Side-chain swaps in a nanobody against a gammaproteobacterial toxin

The target was a toxin from Gammaproteobacteria: MTDNAALYHLSVHAKQDLIQIRHYSKLNWGEIKAQRYLNILKQTLSFLALNPALGKKRIELGDDVFSFPCESHIIYYIKHHSNIVILAALHKRMVPKNHLSNER

The starting binder was this nanobody, numbered sequentially along the chain: EVKLVESGGGLVQPGGSLRLSCAASGGSSNIISEGWYRQTPGKQRDLVADILLGTFLNYGDSVKGRFTISRDNTKNTVYLQMNSLKPEDTAVYYCARLGRDGRRILTSVGYYWGQGTQVTVSS

Backbone model:
Amino acid sequence: MTDNAALYHLSVHAKQDLIQIRHYSKLNWGEIKAQRYLNILKQTLSFLALNPALGKKRIELGDDVFSFPCESHIIYYIKHHSNIVILAALHKRMVPKNHLSNER
Amino acid sequence: EVKLVESGGGLVQPGGSLRLSCAASGGSSNIISEGWYRQTPGKQRDLVADILLGTFLNYGDSVKGRFTISRDNTKNTVYLQMNSLKPEDTAVYYCARLGRDGRRILTSVGYYWGQGTQVTVSS
């Protein structure tokens, strides 16, 4: 079992999205709740890396691109060999309405 | 528009070495992965090696320990050092880049491919 086969990788934009989510969450809910929210997001990313087909395929964004809702955000990722790359984590109010459903 | 140009292919004896180069022009900073695939007639393109997000290296099982991928950022060029070549390494080698075509939220992601360079390993 290869730990560093890396269940998921964060693109530059996804890293920025998570930083912004943490900052917003700290300002609005405080440090403890912000960290809990970030842990939920990270756990979902790990879950998607092991189950990449659970997301909704987004052919308009490219081959092997998927979306998956997590709490108040939509996770966008691409399947790349045995890994996934997280492309973005956007608040639900910032995405097209047809991306709010997790219907497969 | 990204253009990828491979060079360094050719004919080599078993046990020999080759170094492939992939020069990119018109490239974007939105690179997800870049690397090399190979294809024999009638088969799908197989991963040889790539660099994911500039840091994580992946190799195909049949080339681990023999091939090394690297990048020169100042020349926007990716290299594949191929050592201990075997006849089964004979294929057309393609440089590939997976990336976004812009910086907007939810822009499309796709592959850019080079023209391919032939590598032939035979006595």
């Amino acid at each position: 079992m290869t730990d560093n086969a890396a269940l998921y990788h964060l693109s530059v934009h996804a890293k920025q999205d998570l930083i912004q989510i943490r900052h917003y969450s700290k300002l609005n809910w405080g440090e403890i709740k912000a960290q809990r929210y970030l842990n939920i997001l990270k756990q979902t990313l790990s879950f998607l890396a092991l189950n990449p087909a659970l997301g909704k395929k987004r052919i308009e964004l490219g081959d092997d691109v998927f979306s998956f809702p997590c709490e108040s955000h939509i996770i966008y990722y691409i399947k790349h060999h045995s890994n996934i790359v997280i492309l973005a984590a956007l608040h639900k109010r910032m995405v097209p309405k047809n991306h709010l459903s997790n219907e497969r | 528009e990204v253009k990828l140009v491979e060079s360094g292919g050719g004919l080599v004896q078993p046990g020999g070495s080759l170094r492939l180069s992939c020069a990119a022009s018109g490239g974007s900073s939105n690179i997800i992965s870049e690397g090399w695939y190979r294809q024999t007639p009638g088969k799908q393109r197989d991963l040889v090696a790539d660099i994911l997000l500039g840091t994580f290296l992946n190799y195909g099982d049949s080339v681990k320990g023999r091939f090394t991928i690297s990048r020169d950022n100042t020349k926007n060029t990716v290299y594949l050092q191929m050592n201990s070549l075997k006849p089964e390494d004979t294929a057309v080698y393609y440089c590939a880049r997976l990336g976004r075509d812009g910086r907007r939220i939810l822009t499309s992601v796709g592959y850019y491919w080079g023209q391919g360079t032939q590598v032939t390993v035979s006595s």

All structures and binding effects described here were predicted by computation, and none was measured.

The first mutant carried T107L in the binder's CDR3 loop, where threonine only grazed target L61. With T107L in place, predicted binding stayed about level, and the starting design remained the running best. Leucine also only grazed L61. Binder R100 gained packing against target H13, while binder S108 lost contact with L61. The extra hydrophobic surface apparently found little to cover.

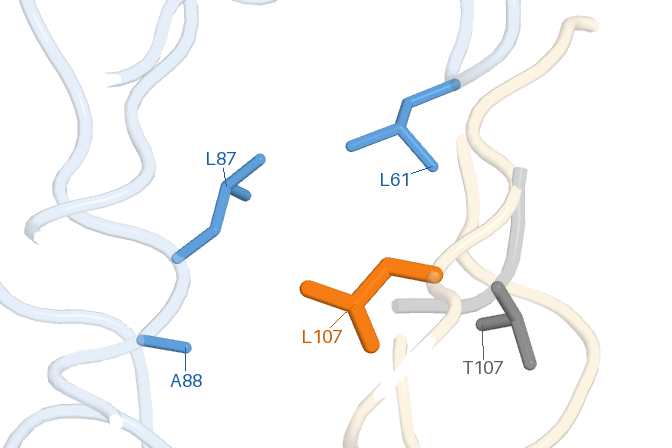
T107L is shown with target L61, L87 and A88, with the old side chain in gray, the new one in orange and target residues in blue. Dashes in these pictures mark polar contacts in a single prediction; some don't hold up in repeat predictions, and the text doesn't count them.

The swap S108V replaced the neighboring serine, which rested against target L61. The model suggested that it had little effect on recognition, and it was not kept. V108 formed a backbone-to-backbone hydrogen bond with L61 and touched target V65 and L87. Binder I32 reached target I78, and binder R100 traded its hydrogen bond to target H13 for one to S11. However, binder D50 lost its bond to target H81, and binder L106 left target P96. The gains and losses may have canceled.

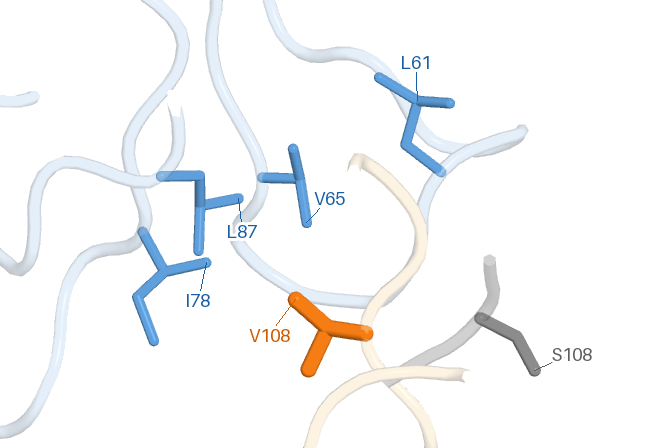
S108V is shown with target L61, V65, I78 and L87, with the old binder laid onto the new pose.

In CDR1, S33L put leucine in place of a serine that lay against target H80 and hydrogen-bonded to it. For the modeled complex, this was a strongly affinity-reducing change, and serine was retained. The mutant could not be placed reliably on the target, so its contacts were unknown. Leucine is bulkier than serine and has no hydroxyl, and it may have crowded the histidine.

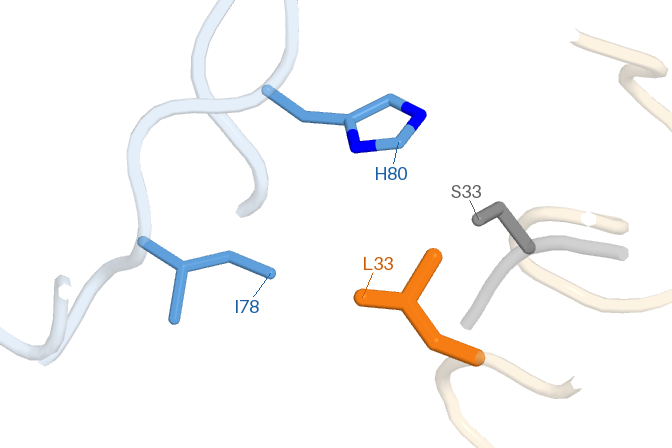
S33L is shown with target I78 and H80.

The next mutant, L53Y, altered a CDR2 leucine that contacted target H9, S11 and V85. Predicted binding went down sharply, and the swap was dropped. No dependable arrangement of the complex emerged. A plausible explanation is that the strand surface around H9 and V85 accommodated leucine but not a longer, rigid aromatic side chain with a polar tip.

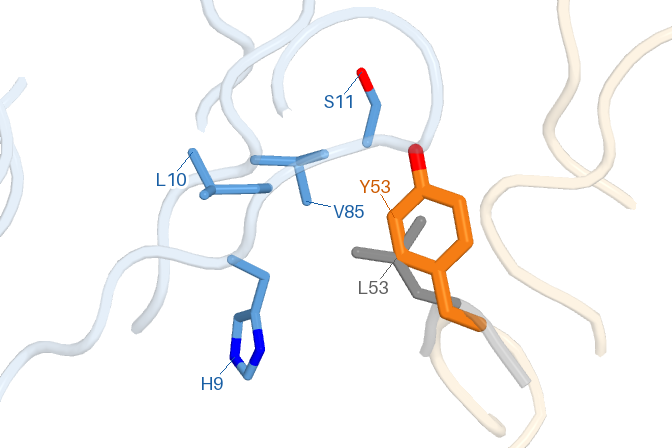
L53Y is shown with target H9, L10, S11 and V85.

S108T added a methyl group to the binder serine beside target L61. The computed result for binding was near parity with the running best, which stayed unchanged. Threonine lay against L61 just as serine had, so the added methyl seemed neither to find a new partner nor to get in the way.

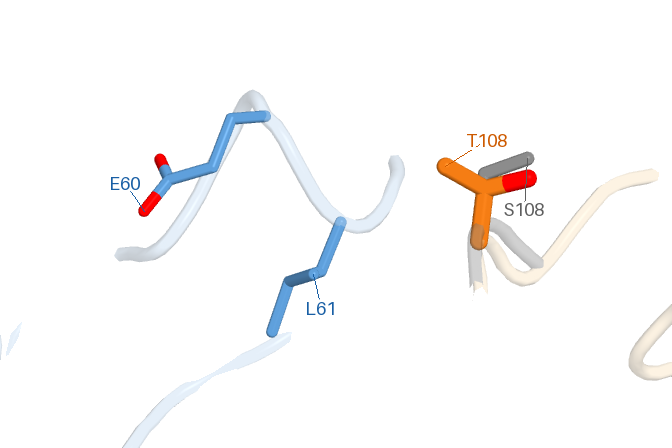
S108T is shown with target E60 and L61.

T107I put a branched hydrophobic residue at the binder position that had only brushed target L61. The target was predicted to be engaged about as well as by the running best, and threonine stayed. Isoleucine settled against target Y76 and L87, but binder I105 and L106 parted from target L90 and P96, respectively, and binder R100 lost its hydrogen bond to target H13. The loop appeared to exchange contacts without a net benefit.

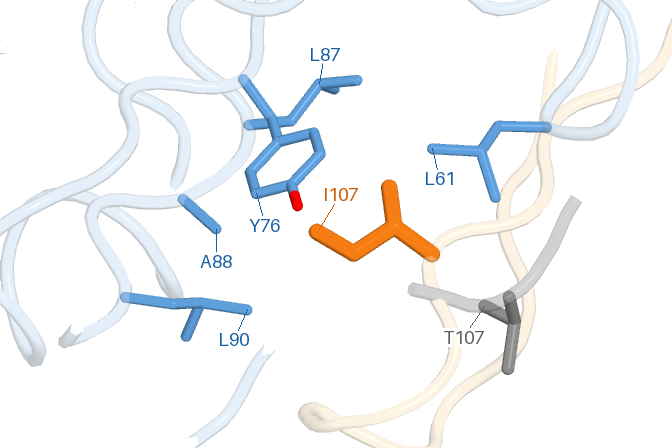
T107I is shown with target L61, Y76, L87, A88 and L90.

R100K changed a CDR3 arginine that hydrogen-bonded to target H13 and to the backbone of target L87. With lysine in place, modeled binding held roughly steady, and the swap was not carried forward. K100 kept the bond to H13 but not the one to L87, and binder S108 slipped off target L61. The bond to the L87 backbone therefore seemed dispensable.

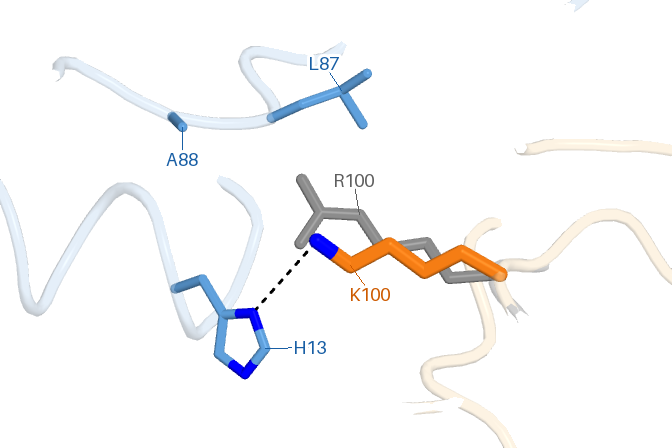
R100K is shown with target H13, L87 and A88.

R100I replaced the same arginine, the partner of target H13 and L87, with an uncharged side chain unable to form hydrogen bonds. The model indicated that recognition was largely unaffected, and arginine was retained. I100 made only slight contact with L87. Binder V109 gained contact with target V65, while binder S108 again left target L61. Exposed hydrogen bonds compete with water and often yield little net energy, which could explain why both lysine and isoleucine were tolerated.

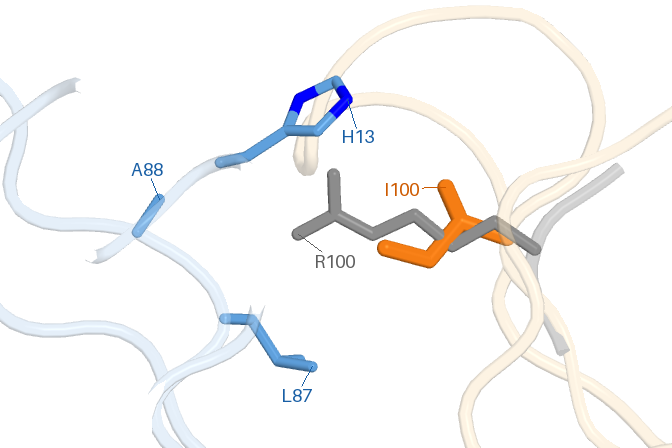
R100I is shown with target H13, L87 and A88.

The swap S108K placed a long, positively charged side chain where the binder's serine touched target L61. In the predicted complex this was an affinity-enhancing change, and the mutant became the running best. Lysine kept the contact with L61 and extended to target G62 in the adjoining loop, which neither valine nor threonine had done. Its reach may have helped, as may its charge near the acidic target residues E60 and D63, although no salt bridge was seen.

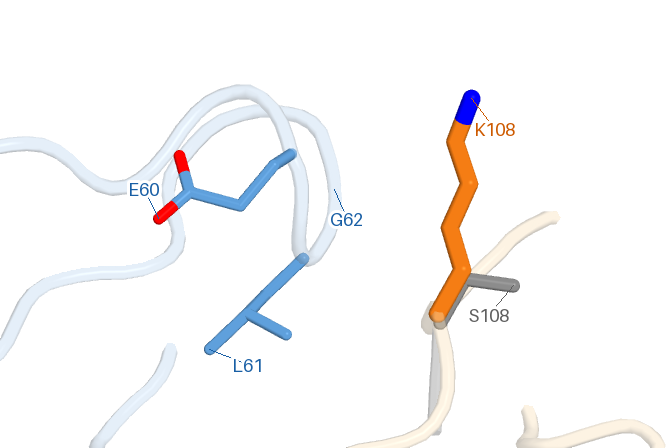
S108K is shown with target E60, L61 and G62.

On this new background, K108R exchanged the lysine lying against target L61 and G62 for arginine. Predicted binding essentially stayed put, so lysine was kept. Arginine preserved those contacts and added a hydrogen bond to the backbone of target I59, to no evident advantage. What the residues share, length and positive charge, probably mattered more than the shape of the charged group.

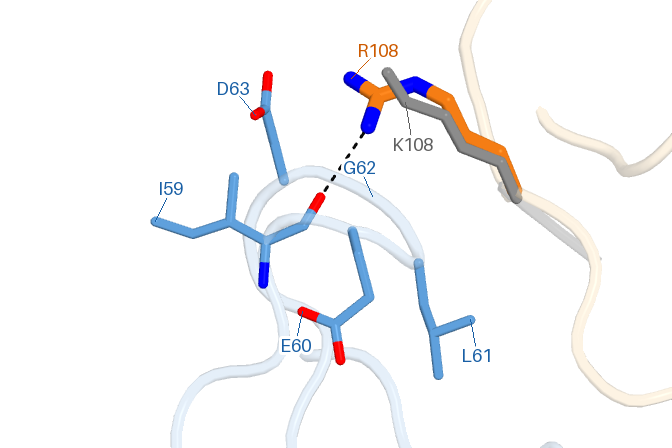
K108R is shown with target I59, E60, L61, G62 and D63.

D50T removed a CDR2 carboxylate that hydrogen-bonded to target H80 and H81. When binding was computed, the result was a loss relative to the running best, and aspartate stayed. Threonine made neither bond and only skimmed H80, and a new contact between binder L52 and target N83 did not compensate. A carboxylate can accept hydrogen bonds from neighboring histidines at once, a role that a neutral hydroxyl presumably could not fill.

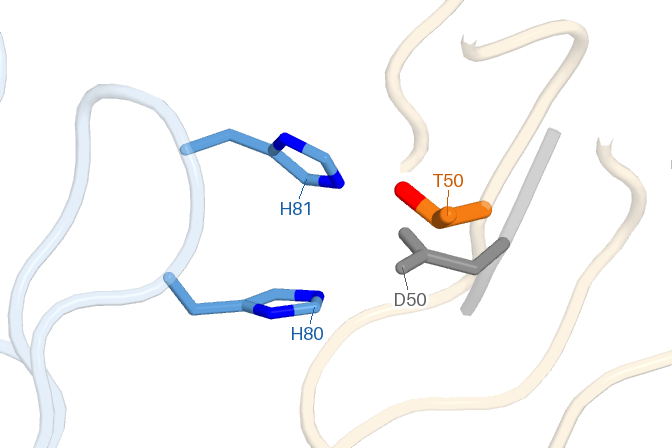
D50T is shown with target H80 and H81.

I32L moved the branch point of a CDR1 side chain that sat against target V85 and L87. With leucine there, the modeled binder engaged the target about as well as the running best did, and the swap was not adopted. L32 touched L87 but no longer V85. A hydrophobic residue of this size seemed sufficient, with some freedom in its shape.

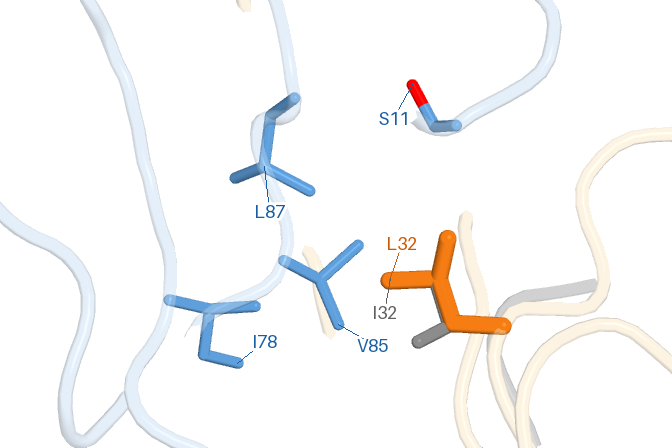
I32L is shown with target S11, I78, V85 and L87.

Also in CDR1, N30T shortened an asparagine that hydrogen-bonded to target H13 in the running best. With N30T in place, predicted binding remained about level, and the running best stood. Threonine lost the bond and scarcely reached H13, while binder L98 gained contact with target I78. Either the bond was worth little or the new packing offset its loss.

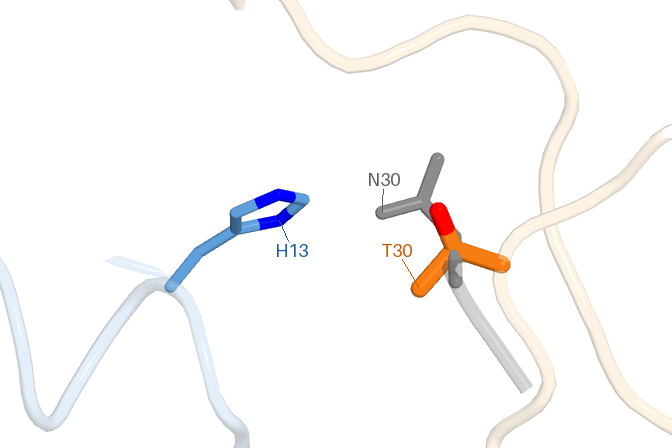
N30T is shown with target H13.

S33N introduced an amide in place of the binder's serine, which in this model of the running best touched target H80 only lightly. The prediction was that it severely hindered recognition, and it was discarded. Asparagine itself lay against H80 and hydrogen-bonded to it. However, binder D50 lost its bond to H80, binder framework residue L47 left target H81, and binder K108 left target G62. Together with S33L, this suggested that the position had little room for a larger residue, polar or not. A side chain can make a good contact of its own while disturbing those around it.

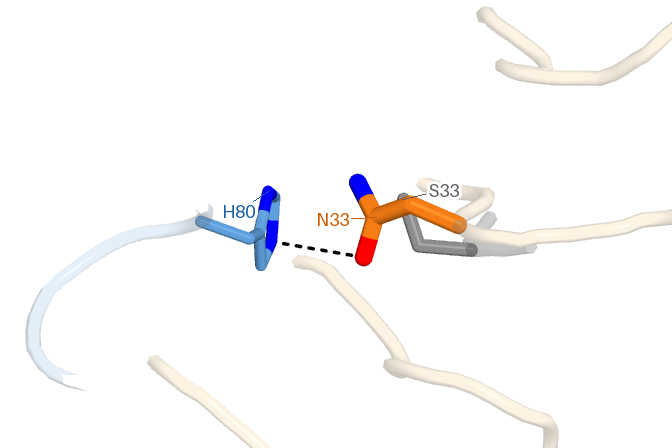
S33N is shown with target H80.

N30E replaced the binder asparagine bonded to target H13 with a longer, negatively charged residue. For the computed complex this was an affinity-enhancing change, and the mutant, which also carried S108K, became the running best. Glutamate hydrogen-bonded to the backbone of target V12 and H13. Binder R100 gained a bond to target S11 and packing against target L87, and the backbone of binder G102 bonded to H13, although binder I32 lost contact with L87. V12 and H13 lie at the start of a helix, where free backbone NH groups typically suit a carboxylate. Glutamate probably supplied the reach and charge that asparagine and threonine lacked, and the new CDR3 contacts may also have contributed.

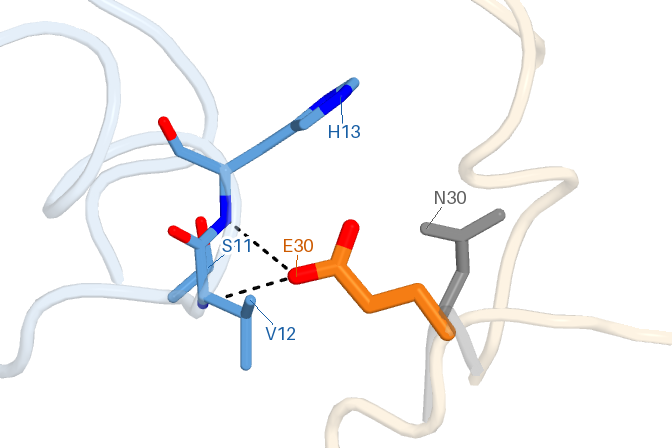
N30E is shown with target S11, V12 and H13.

I105G removed a CDR3 side chain that made only glancing contact with target L90 and M94. Predicted binding hardly moved, and isoleucine was retained. Glycine lightly touched target A88 and L90. Binder R100 and R104 came to rest against target H13, R104 also reached target Q16, and binder K108 lost contact with target G62. The isoleucine side chain apparently contributed little, or the new contacts made up for it.

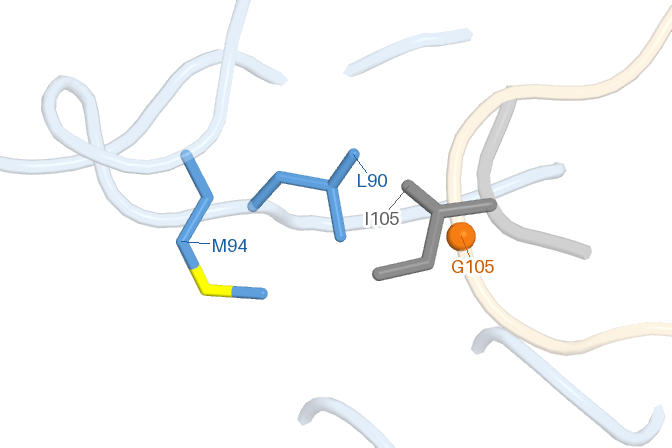
I105G is shown with target L90 and M94.

The best design overall combined S108K and N30E: EVKLVESGGGLVQPGGSLRLSCAASGGSSEIISEGWYRQTPGKQRDLVADILLGTFLNYGDSVKGRFTISRDNTKNTVYLQMNSLKPEDTAVYYCARLGRDGRRILTKVGYYWGQGTQVTVSS

It was predicted to bind far better than the starting design, although confidence in its modeled interface was only moderate.

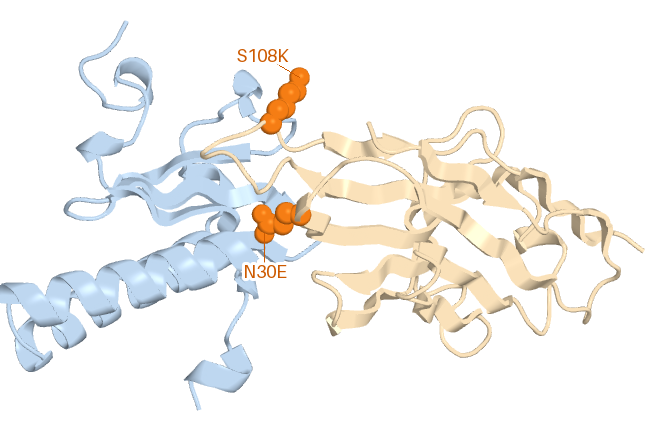
The whole final complex is shown with the target in pale blue, the binder in pale orange and the changed side chains, E30 and K108, as orange spheres.

Against this target, the predictions favored a close polar fit around target H80 and H81: a small serine at binder position 33 and aspartate at 50, with framework Y37 and L47 lying against H81. They favored keeping leucine at 53, which joined binder I32, L52 and F56 in covering the strand surface around target H9 and V85. Binder L106 lay against target L61, Y76, L90 and P96, and binder V109 bonded to the L61 backbone. Positions 37, 47, 52, 56, 106 and 109 were never varied, so their roles rested on modeled contacts alone.

The predicted gains came from long, charged side chains: glutamate at binder position 30, reaching the backbone at the start of a target helix, and lysine at 108, beside target L61 and G62, where arginine served about equally well. Binder positions 32, 100, 105 and 107 tolerated the swaps tried, and extra hydrophobic bulk at 107 or 108 brought no clear benefit. The changes to avoid, according to the predictions, were a larger residue at 33, tyrosine at 53 and loss of the carboxylate at 50.